# Mutations in a minibinder for RecX

The target is regulatory protein RecX from Bacteroidota.

Target sequence: MEDASRKRKTYTPGEALQKIAAYCAYQERSHREVEDKLRSYGLDEDEAGEIIIRLVREKLLDEERFARSFVRGKYRLKKWGRRRIRMELKQRRISEFCIKAGMSEIDGDEYYQNLRELLEKKNALEKESNPLKRRQKLSVYATQKGYEADLIQDALGEILAED

Starting binder: DDDDDDDEYAYLSKPERRQRAIRILRRLVSDSNSSAVSEALSKLRKARKSLGKRSSRNLERFIRNFEDVDDDLLIEMIPAFIKVRSQ

Predicted structure:
Amino acid sequence: MEDASRKRKTYTPGEALQKIAAYCAYQERSHREVEDKLRSYGLDEDEAGEIIIRLVREKLLDEERFARSFVRGKYRLKKWGRRRIRMELKQRRISEFCIKAGMSEIDGDEYYQNLRELLEKKNALEKESNPLKRRQKLSVYATQKGYEADLIQDALGEILAED
Amino acid sequence: DDDDDDDEYAYLSKPERRQRAIRILRRLVSDSNSSAVSEALSKLRKARKSLGKRSSRNLERFIRNFEDVDDDLLIEMIPAFIKVRSQ
Repeated sequence: MEDASRKRKTYTPGEALQKIAAYCAYQERSHREVEDKLRSYGLDEDEAGEIIIRLVREKLLDEERFARSFVRGKYRLKKWGRRRIRMELKQRRISEFCIKAGMSEIDGDEYYQNLRELLEKKNALEKESNPLKRRQKLSVYATQKGYEADLIQDALGEILAED
Repeated sequence: DDDDDDDEYAYLSKPERRQRAIRILRRLVSDSNSSAVSEALSKLRKARKSLGKRSSRNLERFIRNFEDVDDDLLIEMIPAFIKVRSQ
């Protein structure tokens, strides 16, 4: 009956497999990302499920590998703190097992150095002259990046003592 | 326009993506019989002349020399191997 609506369901399962295999080959993907992409191809749940099983079997899709890659990229490139990284993985429906595996990619010394550098740069740009308000603004900034409160206070104590 | 989304999803640099694609292809070749490999190469040769100039008689030697293959072709090769394995 409807042919114009087929623009949104424009791919056969075979065509979709080709496109999604390239999508997964380009970069690590979460299961949610693949499900959403296959829906955009117009596939129903059964068709998408069969393709996902195939991608896992071919090792093109792996939730633990995604989690590890995501954590490594976010803490090294975006300088995110652990709390933000964990929240983002949960939003992507990553299991606790895979989140723990991914978080193990973080080197604690590098992570703390990232926090120090973040705060040093922000401190150099901060215009607030009141010392208590200044410290609070820096702390809020690092908290929004997802860093832990005890680490933030340690780093601020070191940075603000160094003048 | 989607700069923020790209930044949030950028997990791998361009060299890292290339190395990932090469590792995937080496595994797919290793897990495939010679008939499936020959079929995948035949389909790719029809799509790209530059691939046809490389020796298809020794696919493992070709795979070792992925250094000369552009990123787009590396990505295109993966679905081709997936297709022939599914029949």

All structures here are modeled, and every effect on binding is a prediction drawn from them.

1. Against the target, the R17→I variant is predicted to perform worse than its parent, the starting binder. Binder R17, in helix 2, lies against target Y26. A short, branched isoleucine may be unable to reach that ring, but the variant has no reliable pose to confirm this.

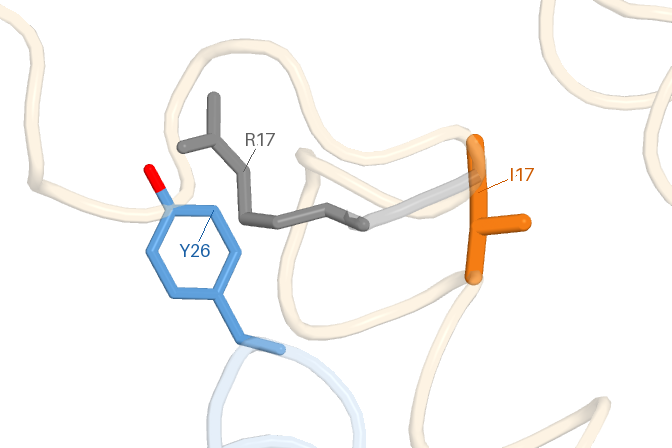
R17→I overlaid on the parent's pose near target Y26, with the old side chain gray, the new one orange and target residues blue. These views use one predicted model apiece and draw its polar contacts as dashes; the text goes by what most predictions agree on, which may be fewer bonds.

2. With the parent as the baseline, L12→M raises predicted affinity. The binder's loop leucine only grazes target Q27 and S69, whereas methionine rests against both and against E28. Its flexible, unbranched chain probably follows this surface more closely. This design becomes the parent.

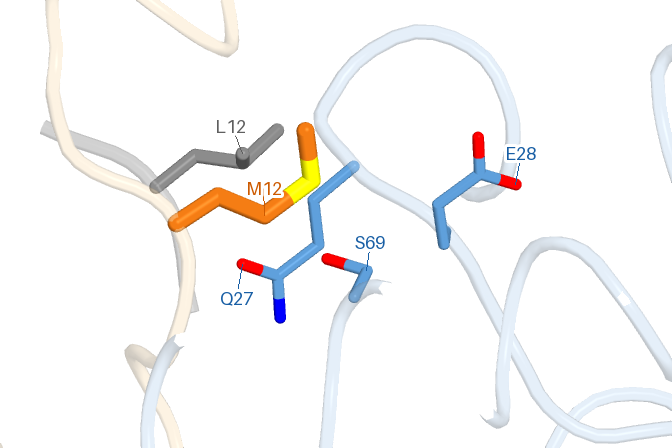
L12→M beside target Q27, E28 and S69.

3. The binder is modified through D7→A, P79→G, I82→V and S86→A, and its computed affinity rises. In helix 5, G79 gives up proline's close contacts with target Q18, A21 and A22. V82 keeps target L17 and gains A21 while releasing R54, E58 and L60, and A86 settles against target R54. Binder A7 makes no lasting contact. Smaller side chains may seat the helix better, though no single mutation can be credited. All four are carried forward.

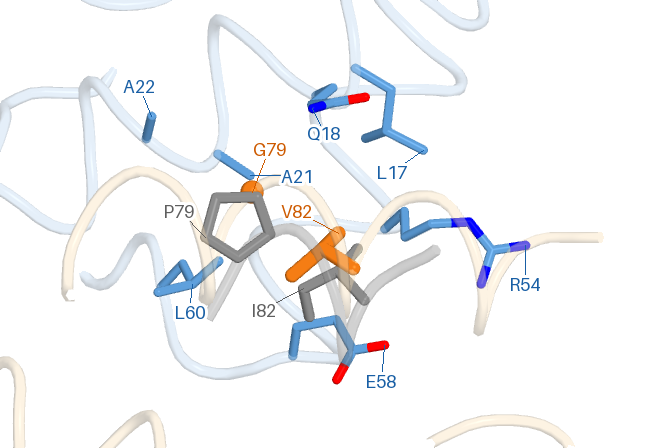
I82→V and P79→G near target L17, Q18, A21 and A22.

4. What D5→F, E8→G, L28→E and R85→F do together is sharply reduce predicted binding, and no dependable pose emerges. Phenylalanine cannot maintain binder R85's salt bridge to target E58, and the new glutamate at binder position 28 could repel that same residue. Binder D5 and E8 have no stable contacts to lose.

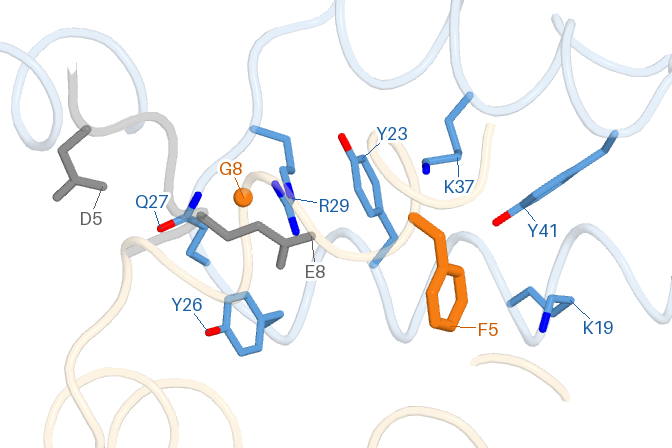
D5→F and E8→G overlaid on the parent's pose near target Y23, Y26 and Q27.

5. With R20→H, R27→E, R85→N and A86→Y, the modeled association seems to deteriorate greatly. In the parent, binder R20 hydrogen-bonds to the backbone of target C24 and A25 and pairs with E28, while binder R27 and R85 engage target E58. Removing three positive charges and adding a negative one probably suits these acidic partners poorly, although the variant cannot be placed with confidence.

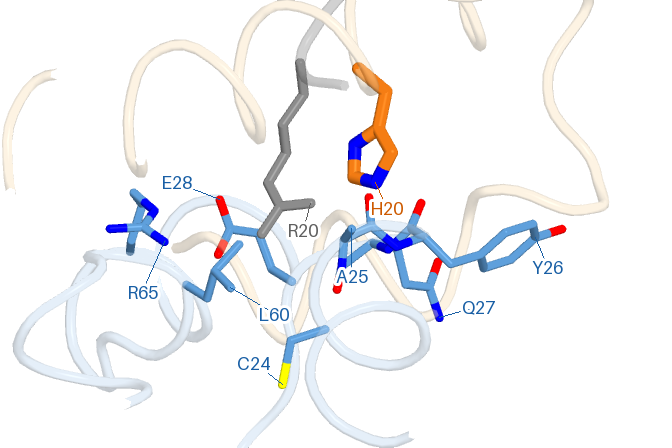
R20→H overlaid on the parent's pose near target C24, A25 and E28.

6. Predicted affinity after D3→F, Y9→D, Y11→H and R27→A stands level with that of the parent. The pose shifts: binder F3 meets target A22, Y23 and Y26, D9 forms a salt bridge with target R92, and H11 hydrogen-bonds to target Q27 and S69. Binder A27 loses the hydrogen bond to the target's E58 backbone. Gains and losses may cancel, and the parent is kept.

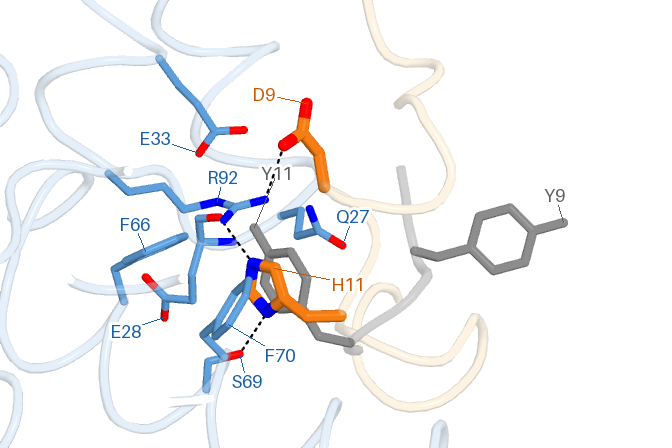
Y11→H and Y9→D near target Q27, E28, S69 and R92.

7. The variant carrying D3→F, A10→S, S50→A and K83→L is predicted to outperform the parent. Binder L83 lies against target G14 and Q18 as lysine does, but without a charge to keep solvated. Binder S10 only brushes target L77 and K78, and F3 and A50 make no lasting contact. The contacts do not clearly explain the gain. This design becomes the parent.

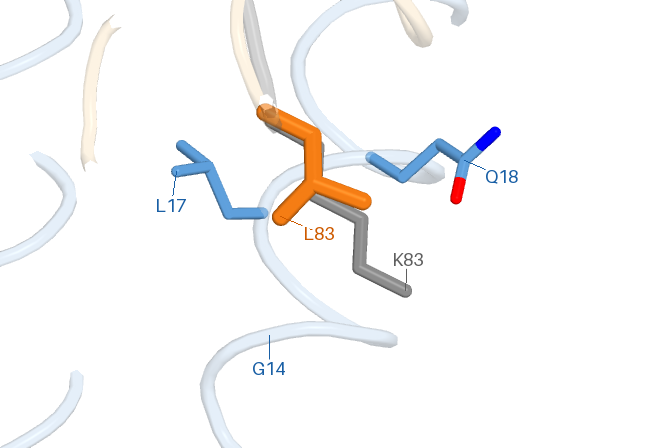
K83→L beside target G14, L17 and Q18.

8. Relative to the new parent, D1→F, E8→L, Y11→F and R85→Q greatly lower predicted affinity and leave the pose uncertain. Binder Y11 hydrogen-bonds to target Q27 and the E28 backbone, which phenylalanine's side chain cannot do. Glutamine also removes binder R85's charge pairing with target E58. Either loss could contribute.

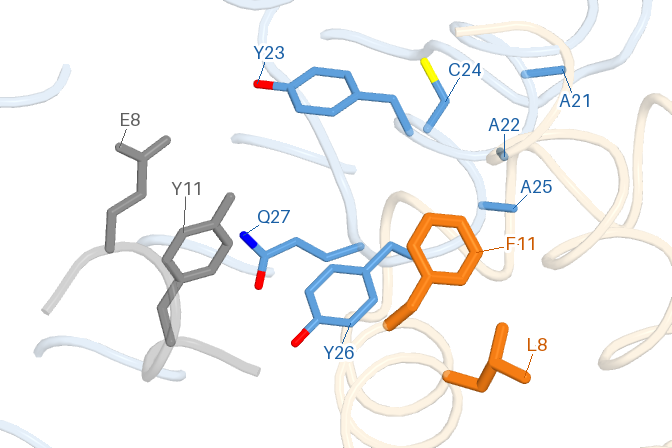
Y11→F and E8→L overlaid on the parent's pose near target A25, Y26 and Q27.

9. When the binder receives D5→L, R20→K, L83→I and R85→Q, its computed affinity falls steeply, with no trustworthy pose. Lysine keeps binder R20's charge but lacks the broad guanidinium group suited to bonding with both target C24 and A25. The salt bridge from binder R85 is again removed, so the cause cannot be assigned.

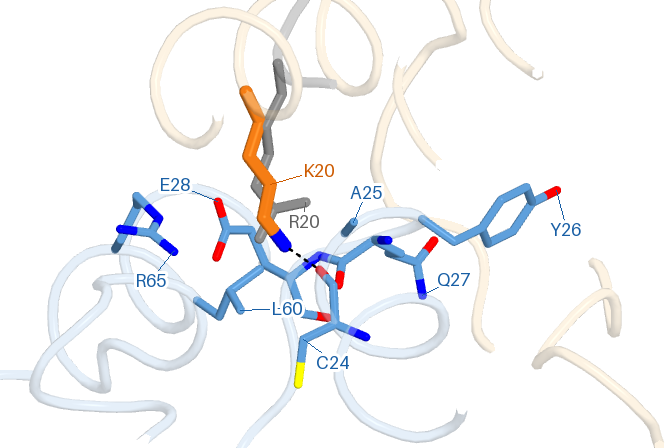
R20→K near target C24, A25 and E28.

10. The effect of M12→F is to reduce predicted binding sharply. Phenylalanine leaves methionine's place against target Q27 and E28 and only skims S69. Binder Y11 also loses its hydrogen bond to the target's E28 backbone and its contact with F66. The rigid ring appears to fit poorly and unsettle its neighbor, consistent with methionine's advantage over branched leucine.

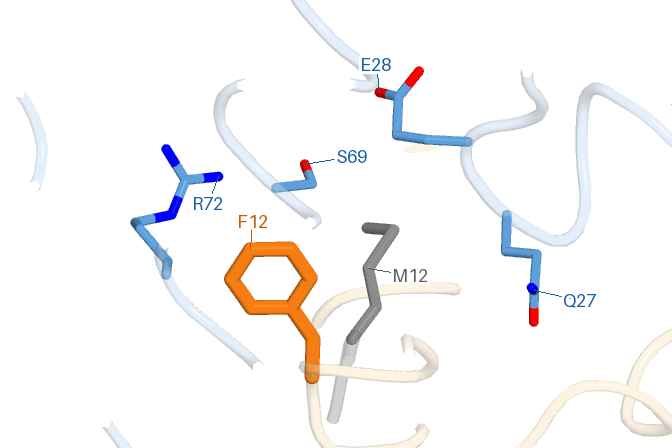
M12→F near target Q27, E28, S69 and R72.

11. With D4→L, E8→D, R27→Y and I78→K, the predicted association appears much weaker, and the model finds no convincing pose. Binder I78 covers target A25 and L60, a nonpolar patch where lysine's charge would probably be costly. Tyrosine also forfeits the salt bridge that binder R27 makes with target E58 in this parent.

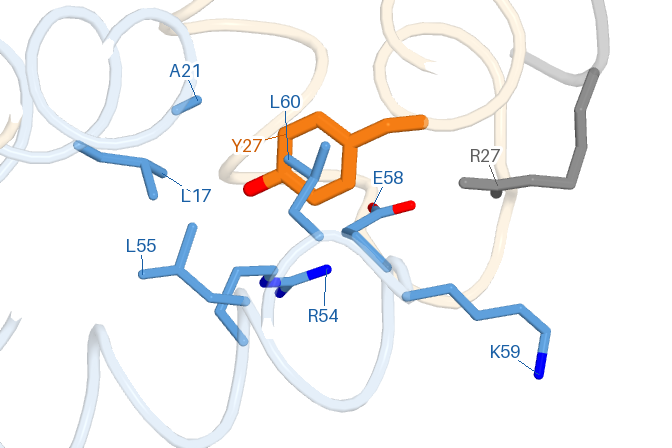
R27→Y overlaid on the parent's pose near target E58, K59 and L60.

12. Expected affinity after A7→V, E8→L, R20→W and A80→L stands below that of the parent. Binder W20 still hydrogen-bonds to the backbone of target C24 and A25 and lies against R65, but cannot form the salt bridge with E28. Binder R17 also loses its hydrogen bond to target Y26. These polar losses are plausible causes, since the other three positions have little contact before or after.

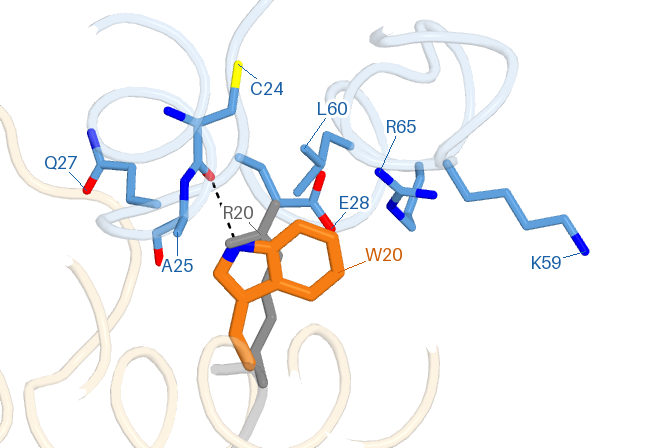
R20→W among target C24, A25, E28 and R65.

13. The Y11→H variant is predicted to perform on par with the parent. Histidine keeps the contacts with target Q27, F66, S69 and F70 and the hydrogen bond to the E28 backbone, losing only G73 and the hydrogen bond to Q27. A smaller polar aromatic ring thus seems sufficient. The parent retains tyrosine.

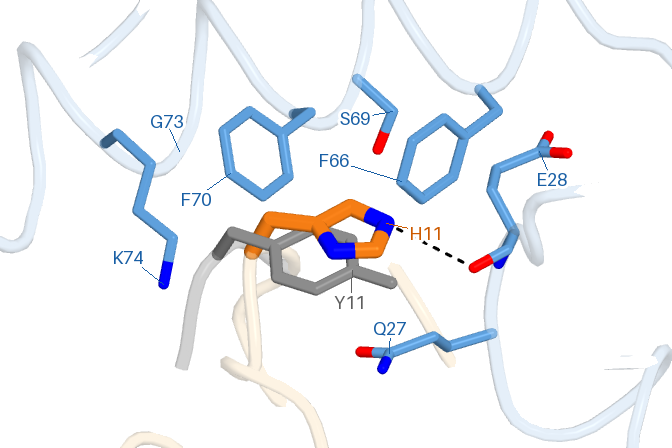
Y11→H among target Q27, E28, F66, S69 and F70.

14. Taken together, D4→T, E8→Q, I75→V and A86→R keep predicted affinity at baseline. Binder V75 covers target A22, A25 and Y26 just as isoleucine does, and positions 4 and 8 have little contact to lose. Binder R86 leaves target R54, perhaps through charge repulsion, while V82 and R85 gain backbone hydrogen bonds to it. The parent is unchanged.

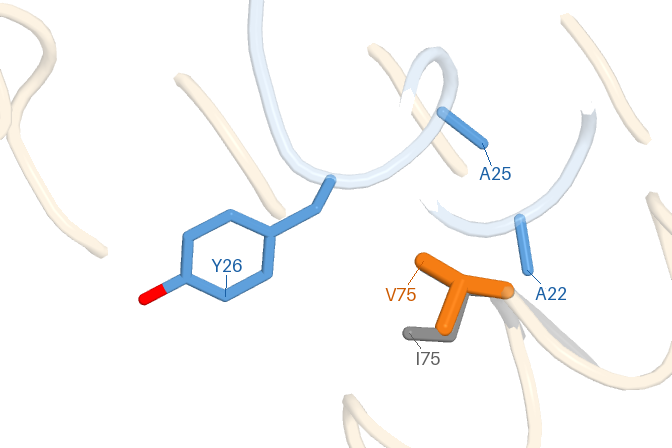
I75→V beside target A22, A25 and Y26.

15. The binder is altered by V82→L alone, and its modeled affinity drops markedly. Leucine keeps target A21 but trades L17 for E58 and L60, and binder L83 loses target G14. Both valine and the starting isoleucine reach target L17, so a β-branched shape may be what holds this end of helix 5 in place.

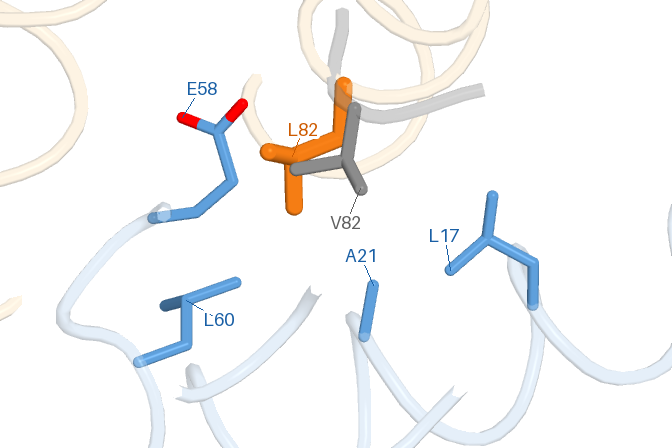
V82→L among target L17, A21, E58 and L60.

16. Combining D4→L, Y9→K, R27→L and I75→V greatly reduces predicted binding. Binder L27 loses both the salt bridge and the hydrogen bond to target E58. Binder V75 now holds only target A22, L4 meets target Y26, and K9 just grazes target K74. Because design 14 tolerates V75 and design 6 tolerates losing R27, the cost may lie in the combination.

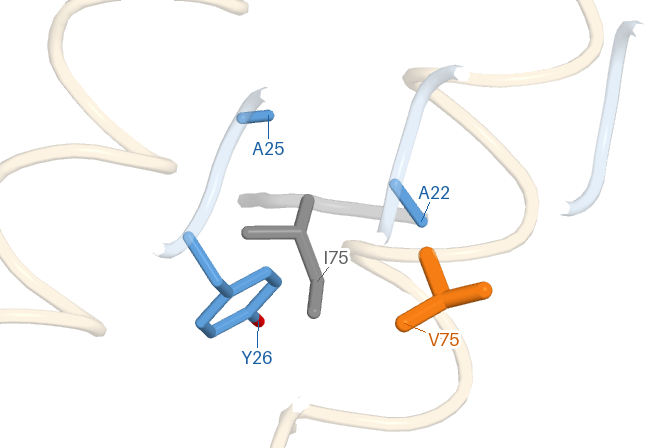
I75→V near target A22, A25 and Y26.

17. With D5→E, the predicted association seems to hold. Neither acidic side chain makes a lasting target contact from this position in helix 1, so the added length probably has little to act on. The mutation is not retained.

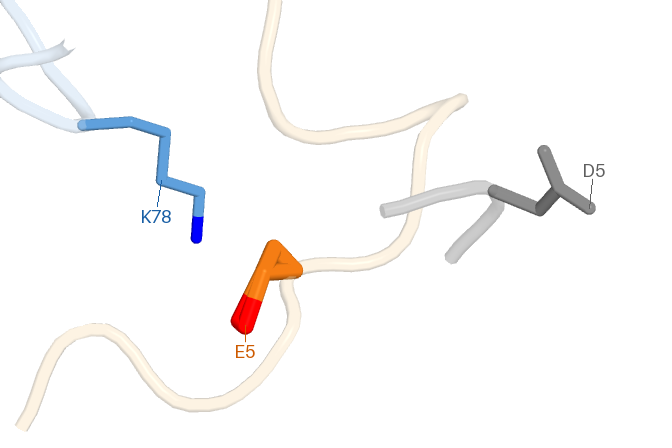
D5→E near target K78, with the parent overlaid on the new pose.

The best overall is design 7, which has a confidently modeled interface and is predicted to bind far better than the starting binder. It carries D3→F, D7→A, A10→S, L12→M, S50→A, P79→G, I82→V, K83→L and S86→A.

Final binder: DDFDDDAEYSYMSKPERRQRAIRILRRLVSDSNSSAVSEALSKLRKARKALGKRSSRNLERFIRNFEDVDDDLLIEMIGAFVLVRAQ

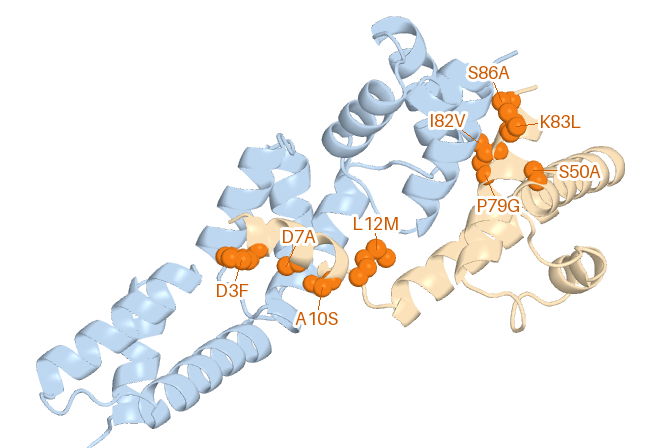
The final complex, with the target pale blue, the binder pale orange and side chains that differ from the start as orange spheres.

Around target Y26, Q27, E28 and F66, the predictions favor a hydrogen-bonding aromatic ring at binder position 11, either tyrosine or histidine, with flexible methionine at 12 and arginine at 17. Along the target surface from G14 to A25, they favor compact nonpolar side chains: isoleucine or, in some contexts, valine at binder position 75, isoleucine at 78, valine at 82 and leucine at 83.

They also favor keeping binder R20 against target E28 and the C24 and A25 backbone, and binder R85 against target E58. Every design replacing either is predicted to bind less well, although always alongside other mutations. Binder R27 adds support at target E58 but appears more dispensable. The clearest substitutions to avoid, each tested alone, are phenylalanine at binder position 12, leucine at 82 and isoleucine at 17.